# Fitting a nanobody to a charged helical patch

The surface this nanobody covers is helical and crowded with charge, with arginines lying beside aspartates and a glutamate. It belongs to a DUF4936 family protein from Pseudomonadota, and the sequence may be just one domain of that protein.

Target: MVSYYIYYRVRPDLAPSAARATLGALQAALARRTGVRGRLLHRADDAATFMEIYDDVSDADRFEDALRDEVDAHRADELLVPGTSRHMERFVPCA

Starting nanobody: DVQLQASGGGSVQAGGSLRLSCVASQNLLDDYIMGWYRQVPGSQRERVALIRDDFTKYAGSVEGRFTISRDNAKNSIYLQMNNLKPEDSAVYYCRAADRVDYWGQGTQVTVSS

Predicted structure:
């Protein structure tokens, strides 16, 4: 099982509600397609820095394909500060 | 159950064109991510193009030469393949992806030099 932690900074010139609506629709599509429910957080000291969390994913390959599809389809990269990217970290249980 | 029927494959000389068609048995095009994949014997299937709503994306090796499109009235997607190269030779599959991935039967494209 893999847990995913995805973080990035959204452009400060976007309305915060518009960014959250796009990211929410992306996560809703992932939940519908994969059964994986994500969480969306922002840094306590920086409301423009977001974290998406997807815990205990059993079919990592299918989830990552769906994530790639939905990031593209929702144009999520267009929300980001120019020249930056979504950073993904993969974690597994320590044993 | 959903069925996808792909057609339009064939043999063509390098530099030529082909148009692939994929007809869905039900109206899927609004809800599913639709796409074309190709496979050469001994390799994994690779994504060639995808379409959802008005968004499209292409593999780098085909960008500028291939165009994916859809016709919702006919429950169909198409792949227009221009300036074909021998390395484009493969079996081409259409795909509809949501909770379940549906695959069409393959259609062979052969490009001779």
């Amino acid at each position: 099982m893999v847990s995913y932690y995805i973080y990035y900074r959204v452009r400060p010139d976007l309305a915060p509600s518009a960014a959250r609506a796009t990211l929410g629709a992306l996560q809703a599509a992932l939940a519908r397609r994969t059964g994986v429910r994500g969480r969306l957080l922002h840094r306590a000291d920086d409301a423009a820095t977001f974290m998406e969390i997807y815990d205990d994913v059993s079919d990592a390959d299918r989830f990552e394909d769906a994530l790639r599809d939905e990031v593209d389809a929702h144009r999520a990269d267009e929300l980001l500060v120019p020249g930056t990217s979504r950073h993904m970290e993969r974690f597994v249980p320590c044993a | 159950d959903v069925q996808l029927q792909a057609s339009g494959g064939g043999s063509v000389q390098a530099g030529g064109s082909l148009r692939l068609s994929c007809v869905a048995s039900q109206n899927l095009l609004d809800d599913y991510i639709m796409g074309w994949y190709r496979q050469v014997p001994g390799s994994q299937r690779e994504r060639v193009a995808l379409i959802r709503d008005d968004f499209t994306k292409y593999a780098g090796s085909v960008e500028g030469r291939f165009t994916i499109s859809r016709d919702n009235a006919k429950n169909s997607i198409y792949l227009q393949m221009n300036n074909l190269k021998p390395e484009d030779s493969a079996v081409y599959y259409c795909r509809a992806a949501d909770r379940v991935d549906y695959w069409g039967q393959g259609t062979q494209v052969t490009v001779s030099s």

Every structure and outcome here is a computer prediction, not a laboratory measurement. Numbering runs sequentially along each chain, without an antibody numbering scheme. Each step mutates the best design so far, called the reference, beginning with the starting nanobody, which has no reliable predicted placement on the target.

## Step 1: D54Y

The binder's D54, in CDR2, has no dependable partner to begin with. Tyrosine here underperforms in silico. The binder remains unsettled, so contacts cannot explain the drop.

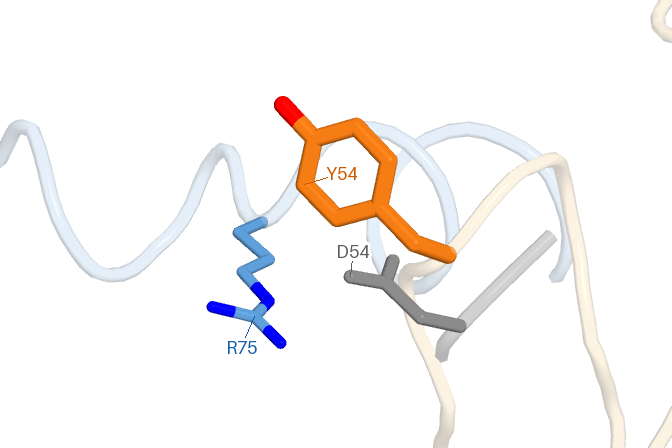
D54Y near target R75, with the old side chain gray, the new one orange and target residues blue. The close-ups each come from a single predicted structure, whose polar contacts are dashed; some don't hold up in repeat predictions, and the text doesn't count them.

## Step 2: D98F

In CDR3, D98 also lacks known contacts. Swapping it for phenylalanine makes little difference in silico. The aromatic ring brings no clear binding mode, and the aspartate stays.

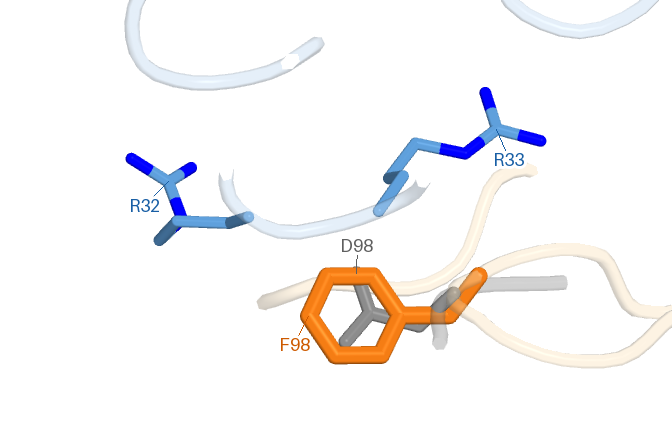
D98F beside target R32 and R33.

## Step 3: R52N

This mutation removes a positive charge from CDR2, where R52 has no established partner. The variant underperforms the starting design in silico. Its placement is still uncertain, leaving the cause open.

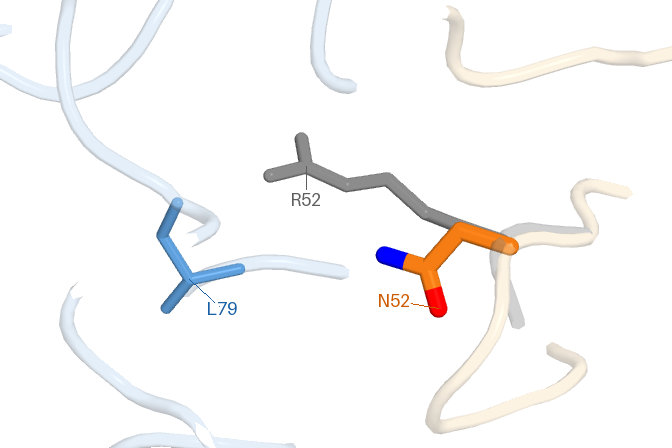
R52N near target L79, with the old binder laid onto the new pose.

## Step 4: D98E

Glutamate keeps the charge of D98, still without a known partner, and adds one carbon of reach. In silico, it underperforms. No trustworthy interface emerges to show why.

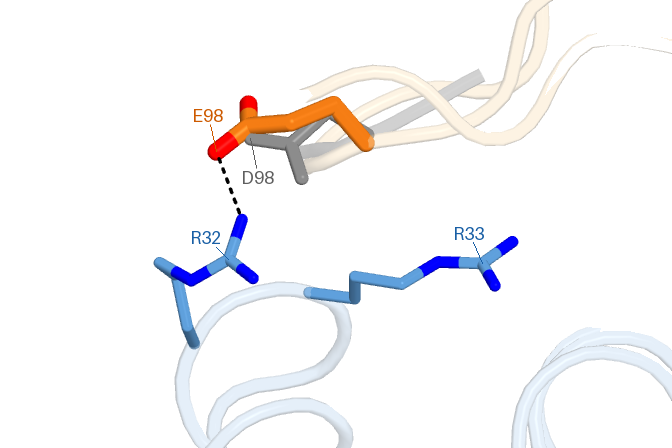
D98E alongside target R32 and R33.

## Step 5: Y58L

Leucine replaces Y58, a CDR2 tyrosine with no assignable contacts. The mutant outperforms the start in silico and becomes the reference. The binder now settles onto the target, yet L58 makes no consistent contact, so any benefit is probably indirect.

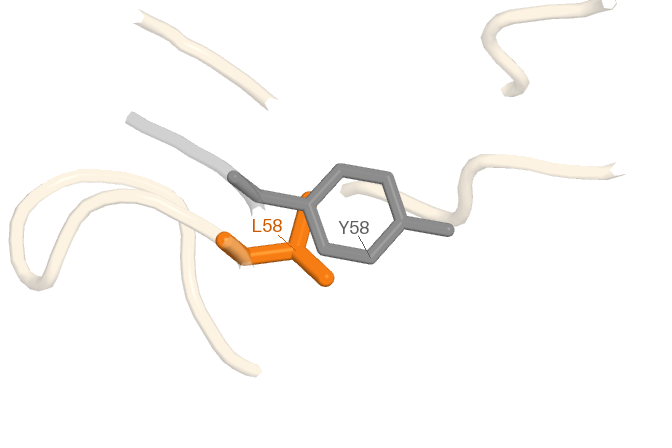
Y58L, with no target residue close enough to draw.

## Step 6: I33V

The binder's I33, in CDR1, rests against target D69. Trimmed to valine, it roughly matches the reference in silico. V33 still meets D69, though binder L50 loses touch with target D72. The extra methyl group seems to matter little, and I33 is retained.

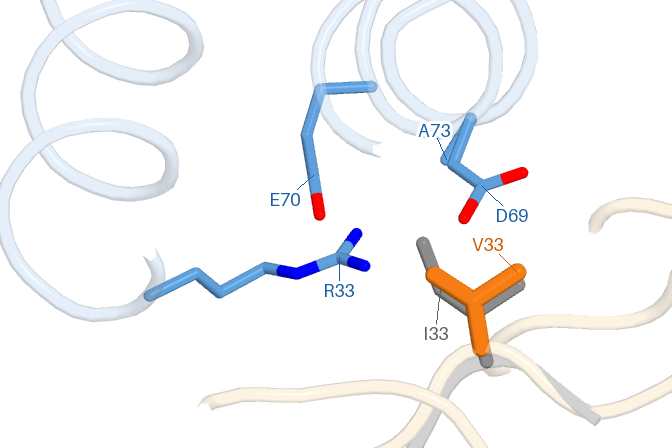
I33V facing target R33, D69, E70 and A73.

## Step 7: R99Y

R99 in CDR3 lies against target R32 and R33, hydrogen-bonds to the backbone of R32, and uses its own backbone to bond with target R62. Tyrosine underperforms by a wide margin in silico. The binder no longer docks convincingly, suggesting that arginine's reach and hydrogen bonding help anchor the loop.

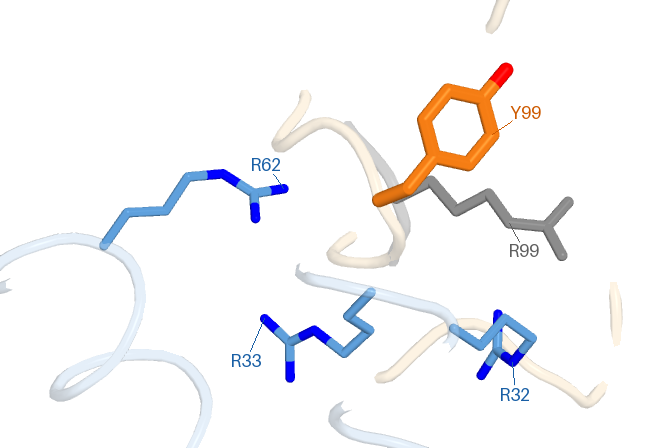
R99Y among target R32, R33 and R62.

## Step 8: R95K

The binder's R95, in CDR3, forms a salt bridge with target D69 but sits near the like-charged target R33. Lysine outperforms it in silico and is carried forward.

K95 only grazes target D65. Binder L50 shifts from target D72 to D69, and binder D98 loses a backbone hydrogen bond to target R33. Relief from repulsion may outweigh the lost bonds in this setting.

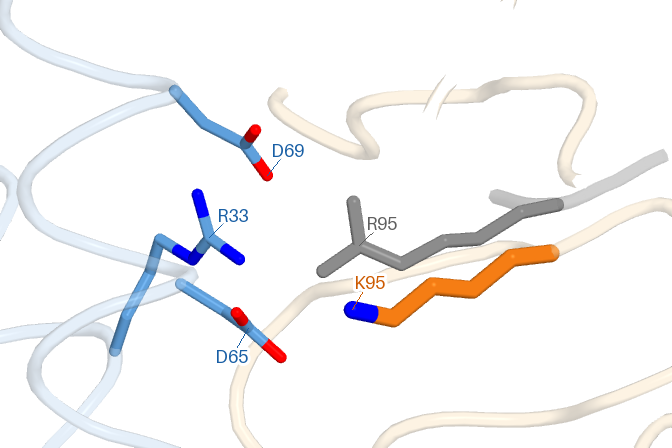
R95K with target R33, D65 and D69.

## Step 9: K95R and D98G

Arginine returns in place of K95, which brushes target D65. Glycine replaces D98, which makes a salt bridge with target R32 and a backbone hydrogen bond to target R62. Together they underperform in silico, and both are dropped.

R95 bridges target D65 and D69 but again approaches target R33. G98 makes backbone bonds to target R33 and R62, yet cannot pair with R32. Either the repulsion or the missing bridge could be responsible.

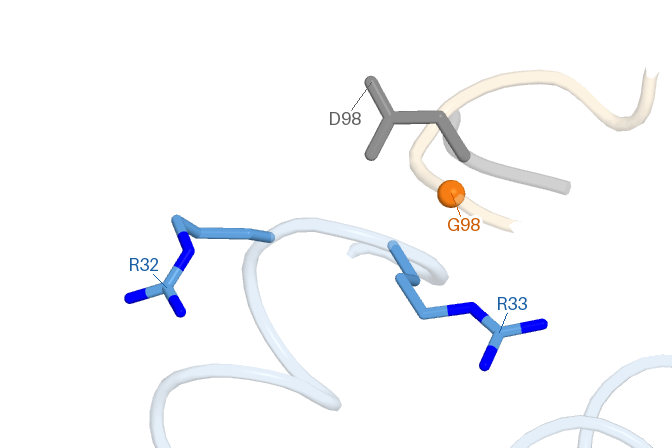
D98G next to target R32 and R33.

## Step 10: I33F and K95R

I33, resting on target D69, becomes phenylalanine, while K95, skimming target D65, becomes arginine. This pair greatly outperforms the reference in silico and takes its place.

F33 spreads across target R33, D69, E70 and A73, and R95 regains its bridge to D69. Only F33 separates this design from that of step 5, which points to the ring as the source of the gain. Its flat face probably suits the alanine and the carbon stems of the charged side chains.

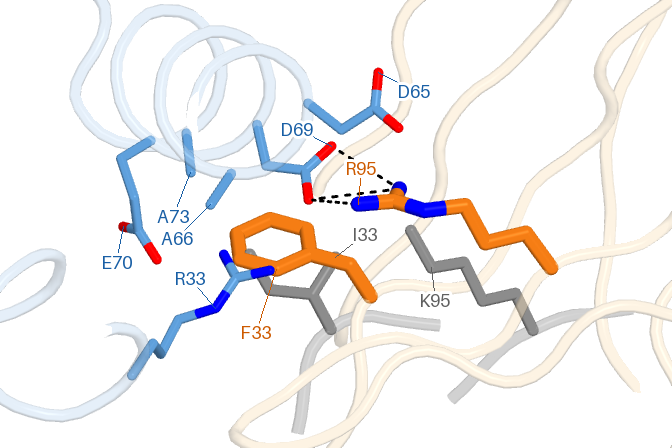
I33F and K95R against target R33, D65, A66, D69, E70 and A73.

## Step 11: L50F

L50 in CDR2 leans on target D69. A phenylalanine here underperforms in silico, so leucine stays.

F50 reaches target D72 and A73, but binder F33 loses target R33 and E70. Binder R52 gains a bridge to E70 while drawing close to target R32 and R33. The added bulk appears to nudge the binder into a poorer fit.

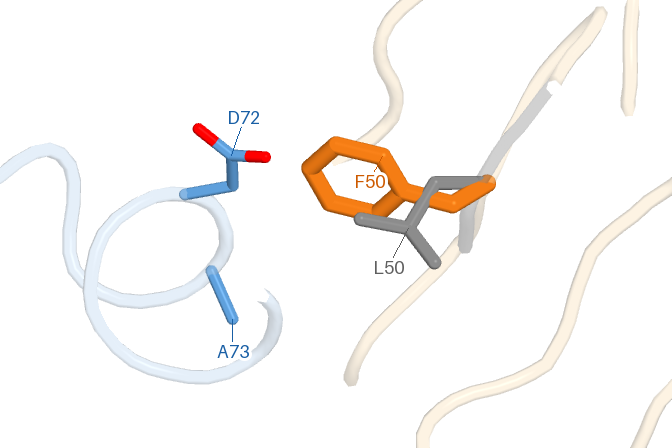
L50F near target D72 and A73, with the old binder laid onto the new pose.

## Step 12: R95S

Serine removes both R95's bridge to target D69 and its proximity to target R33. The result underperforms badly in silico, and no credible placement survives. Since lysine works in step 8, this position likely needs a long, positive side chain facing the target's aspartates.

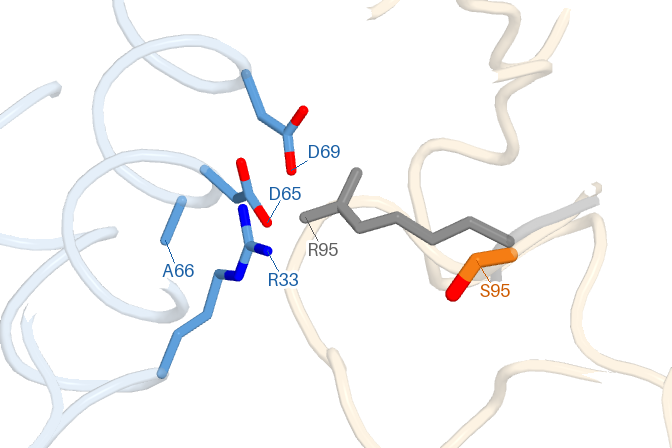
R95S with target R33, D65, A66 and D69, the variant laid onto the earlier design's pose.

## Step 13: F33R

Arginine replaces the binder's F33, the ring covering target R33, D69, E70 and A73. In silico, the variant severely underperforms, and its position on the target becomes uncertain. Despite the nearby acids, a flexible cation may pack poorly here and be repelled by the target's own R33.

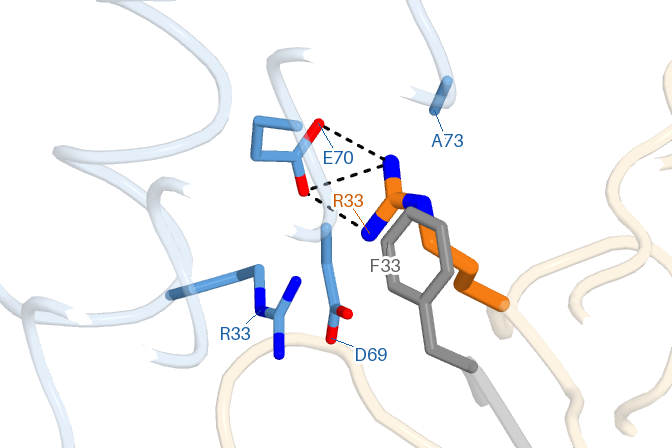
F33R opposite target R33, D69, E70 and A73.

## Step 14: F33I and V100Y

F33 reverts to isoleucine at that same patch, and V100, a CDR3 residue in light contact with target R62, becomes tyrosine. The combination heavily underperforms in silico and has no dependable binding mode. Losing the ring is a plausible cause, though Y100 may contribute.

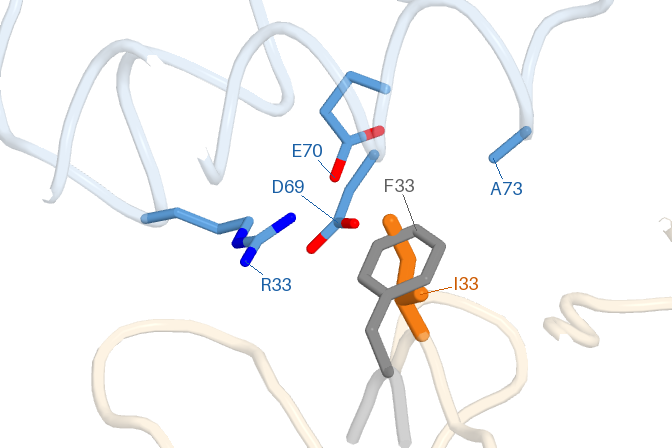
F33I by target R33, D69, E70 and A73.

## Step 15: F33I and V100E

Isoleucine again replaces the broadly packed F33, while V100, at the edge of target R62, becomes glutamate. This version also underperforms sharply in silico, so F33 and V100 remain.

I33 touches only target D69, and E100 finds no lasting partner. Binder R52 moves near target R32 and R33. The shrunken contact fits a preference for phenylalanine at 33, although the two mutations cannot be separated.

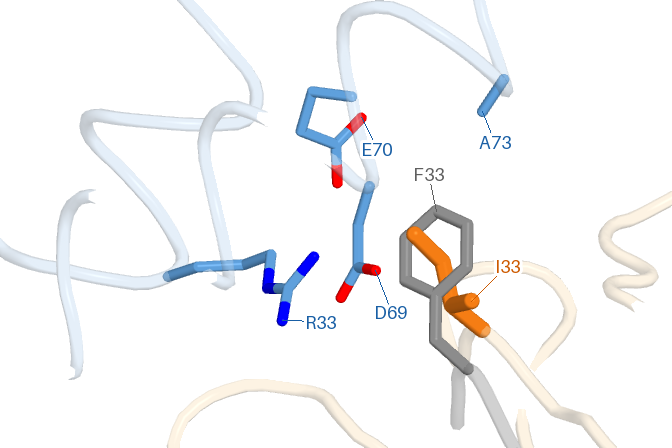
F33I in front of target R33, D69, E70 and A73.

## Step 16: L50S, A97S and D101R

L50 rests on target D69, and A97 in CDR3 lightly touches target R33 and D69; both become serine. D101, also in CDR3, bridges target R62 but sits near the like-charged target D65, and it becomes arginine. The trio outperforms the reference in silico and is kept.

S50 just reaches target D72, and S97 hydrogen-bonds to target R33. R101 bridges target D61 and D65 while still lying against R62. The binder's framework joins in, with Y37 hydrogen-bonding to D65 and R47 forming a salt bridge with it. Better charge matching around D65 is a likely reason, but no single mutation can take the credit.

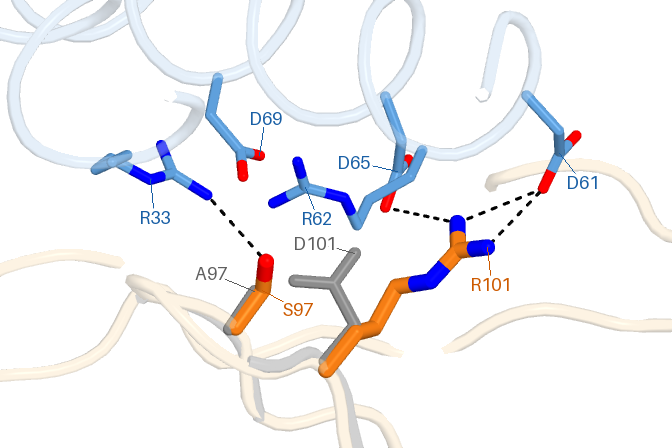
D101R and A97S amid target R33, D61, R62, D65 and D69.

## Step 17: S97D

S97, hydrogen-bonded to target R33, now gives way to aspartate. The charged version outperforms in silico and becomes the reference.

D97 forms salt bridges with target R33 and R62, and binder D98 recovers a backbone bond to R62. These attractions seem to outweigh having target D65 and D69 nearby, perhaps because binder R95 pairs with both acids.

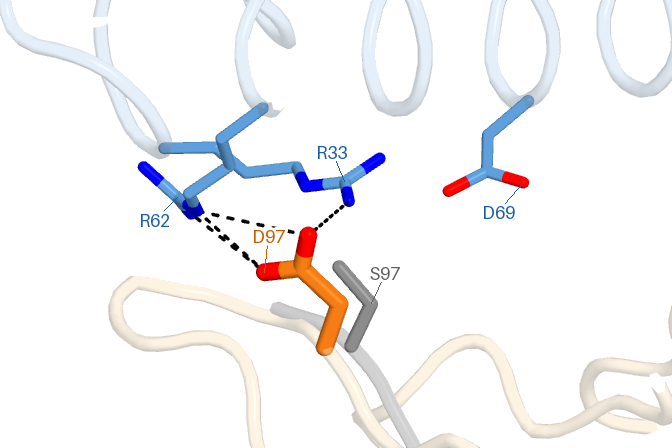
S97D with target R33, R62 and D69.

## Step 18: R95K and D98G

R95, bridging target D65 and D69 near target R33, becomes lysine. D98, which bridges target R32 and bonds through its backbone to target R33 and R62, becomes glycine. In silico, the pair underperforms by a long way and is discarded.

K95 keeps only the D65 bridge, and G98 only the R62 backbone bond. Binder R99 also loses its hydrogen bond to the backbone of target R32. The CDR3 network appears to loosen, though the blame cannot be divided between the mutations.

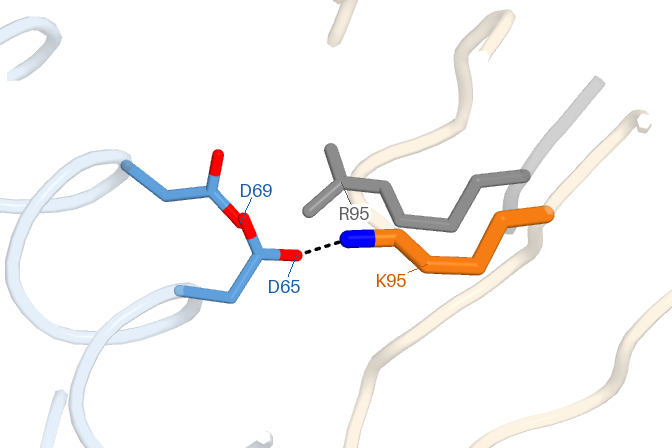
R95K beside target D65 and D69.

## What this target wants from a binder

The best design comes from step 17 and carries I33F, L50S, Y58L, A97D and D101R. It far outperforms the start in silico, with a confidently predicted interface.

Final nanobody: DVQLQASGGGSVQAGGSLRLSCVASQNLLDDYFMGWYRQVPGSQRERVASIRDDFTKLAGSVEGRFTISRDNAKNSIYLQMNNLKPEDSAVYYCRADDRVRYWGQGTQVTVSS

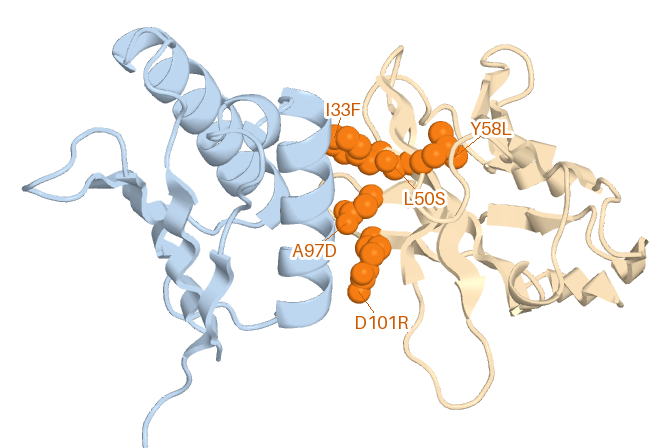
The final complex, with the target pale blue, the binder pale orange and side chains that differ from the start as orange spheres.

The predictions favor phenylalanine at binder position 33, lying across target R33, D69, E70 and A73. They also favor a CDR3 whose charges complement the target's. Binder R95 and R101 serve the acidic stretch of D61, D65 and D69, while binder D97 and D98 pair with R32, R33 and R62. Arginine at 99 holds the backbone of target R32.

Around that core, framework Y37 and R47 engage target D65, with R47 also bridging D69 and D72. CDR2's F55 and K57 rest against target D72, and leucine is preferred to tyrosine at 58 for reasons the contacts do not reveal.

The models argue against arginine at 33, a bulky ring at 50, serine at 95 and tyrosine at 99. Glycine at 98 also looks risky, although it is only tested alongside other mutations.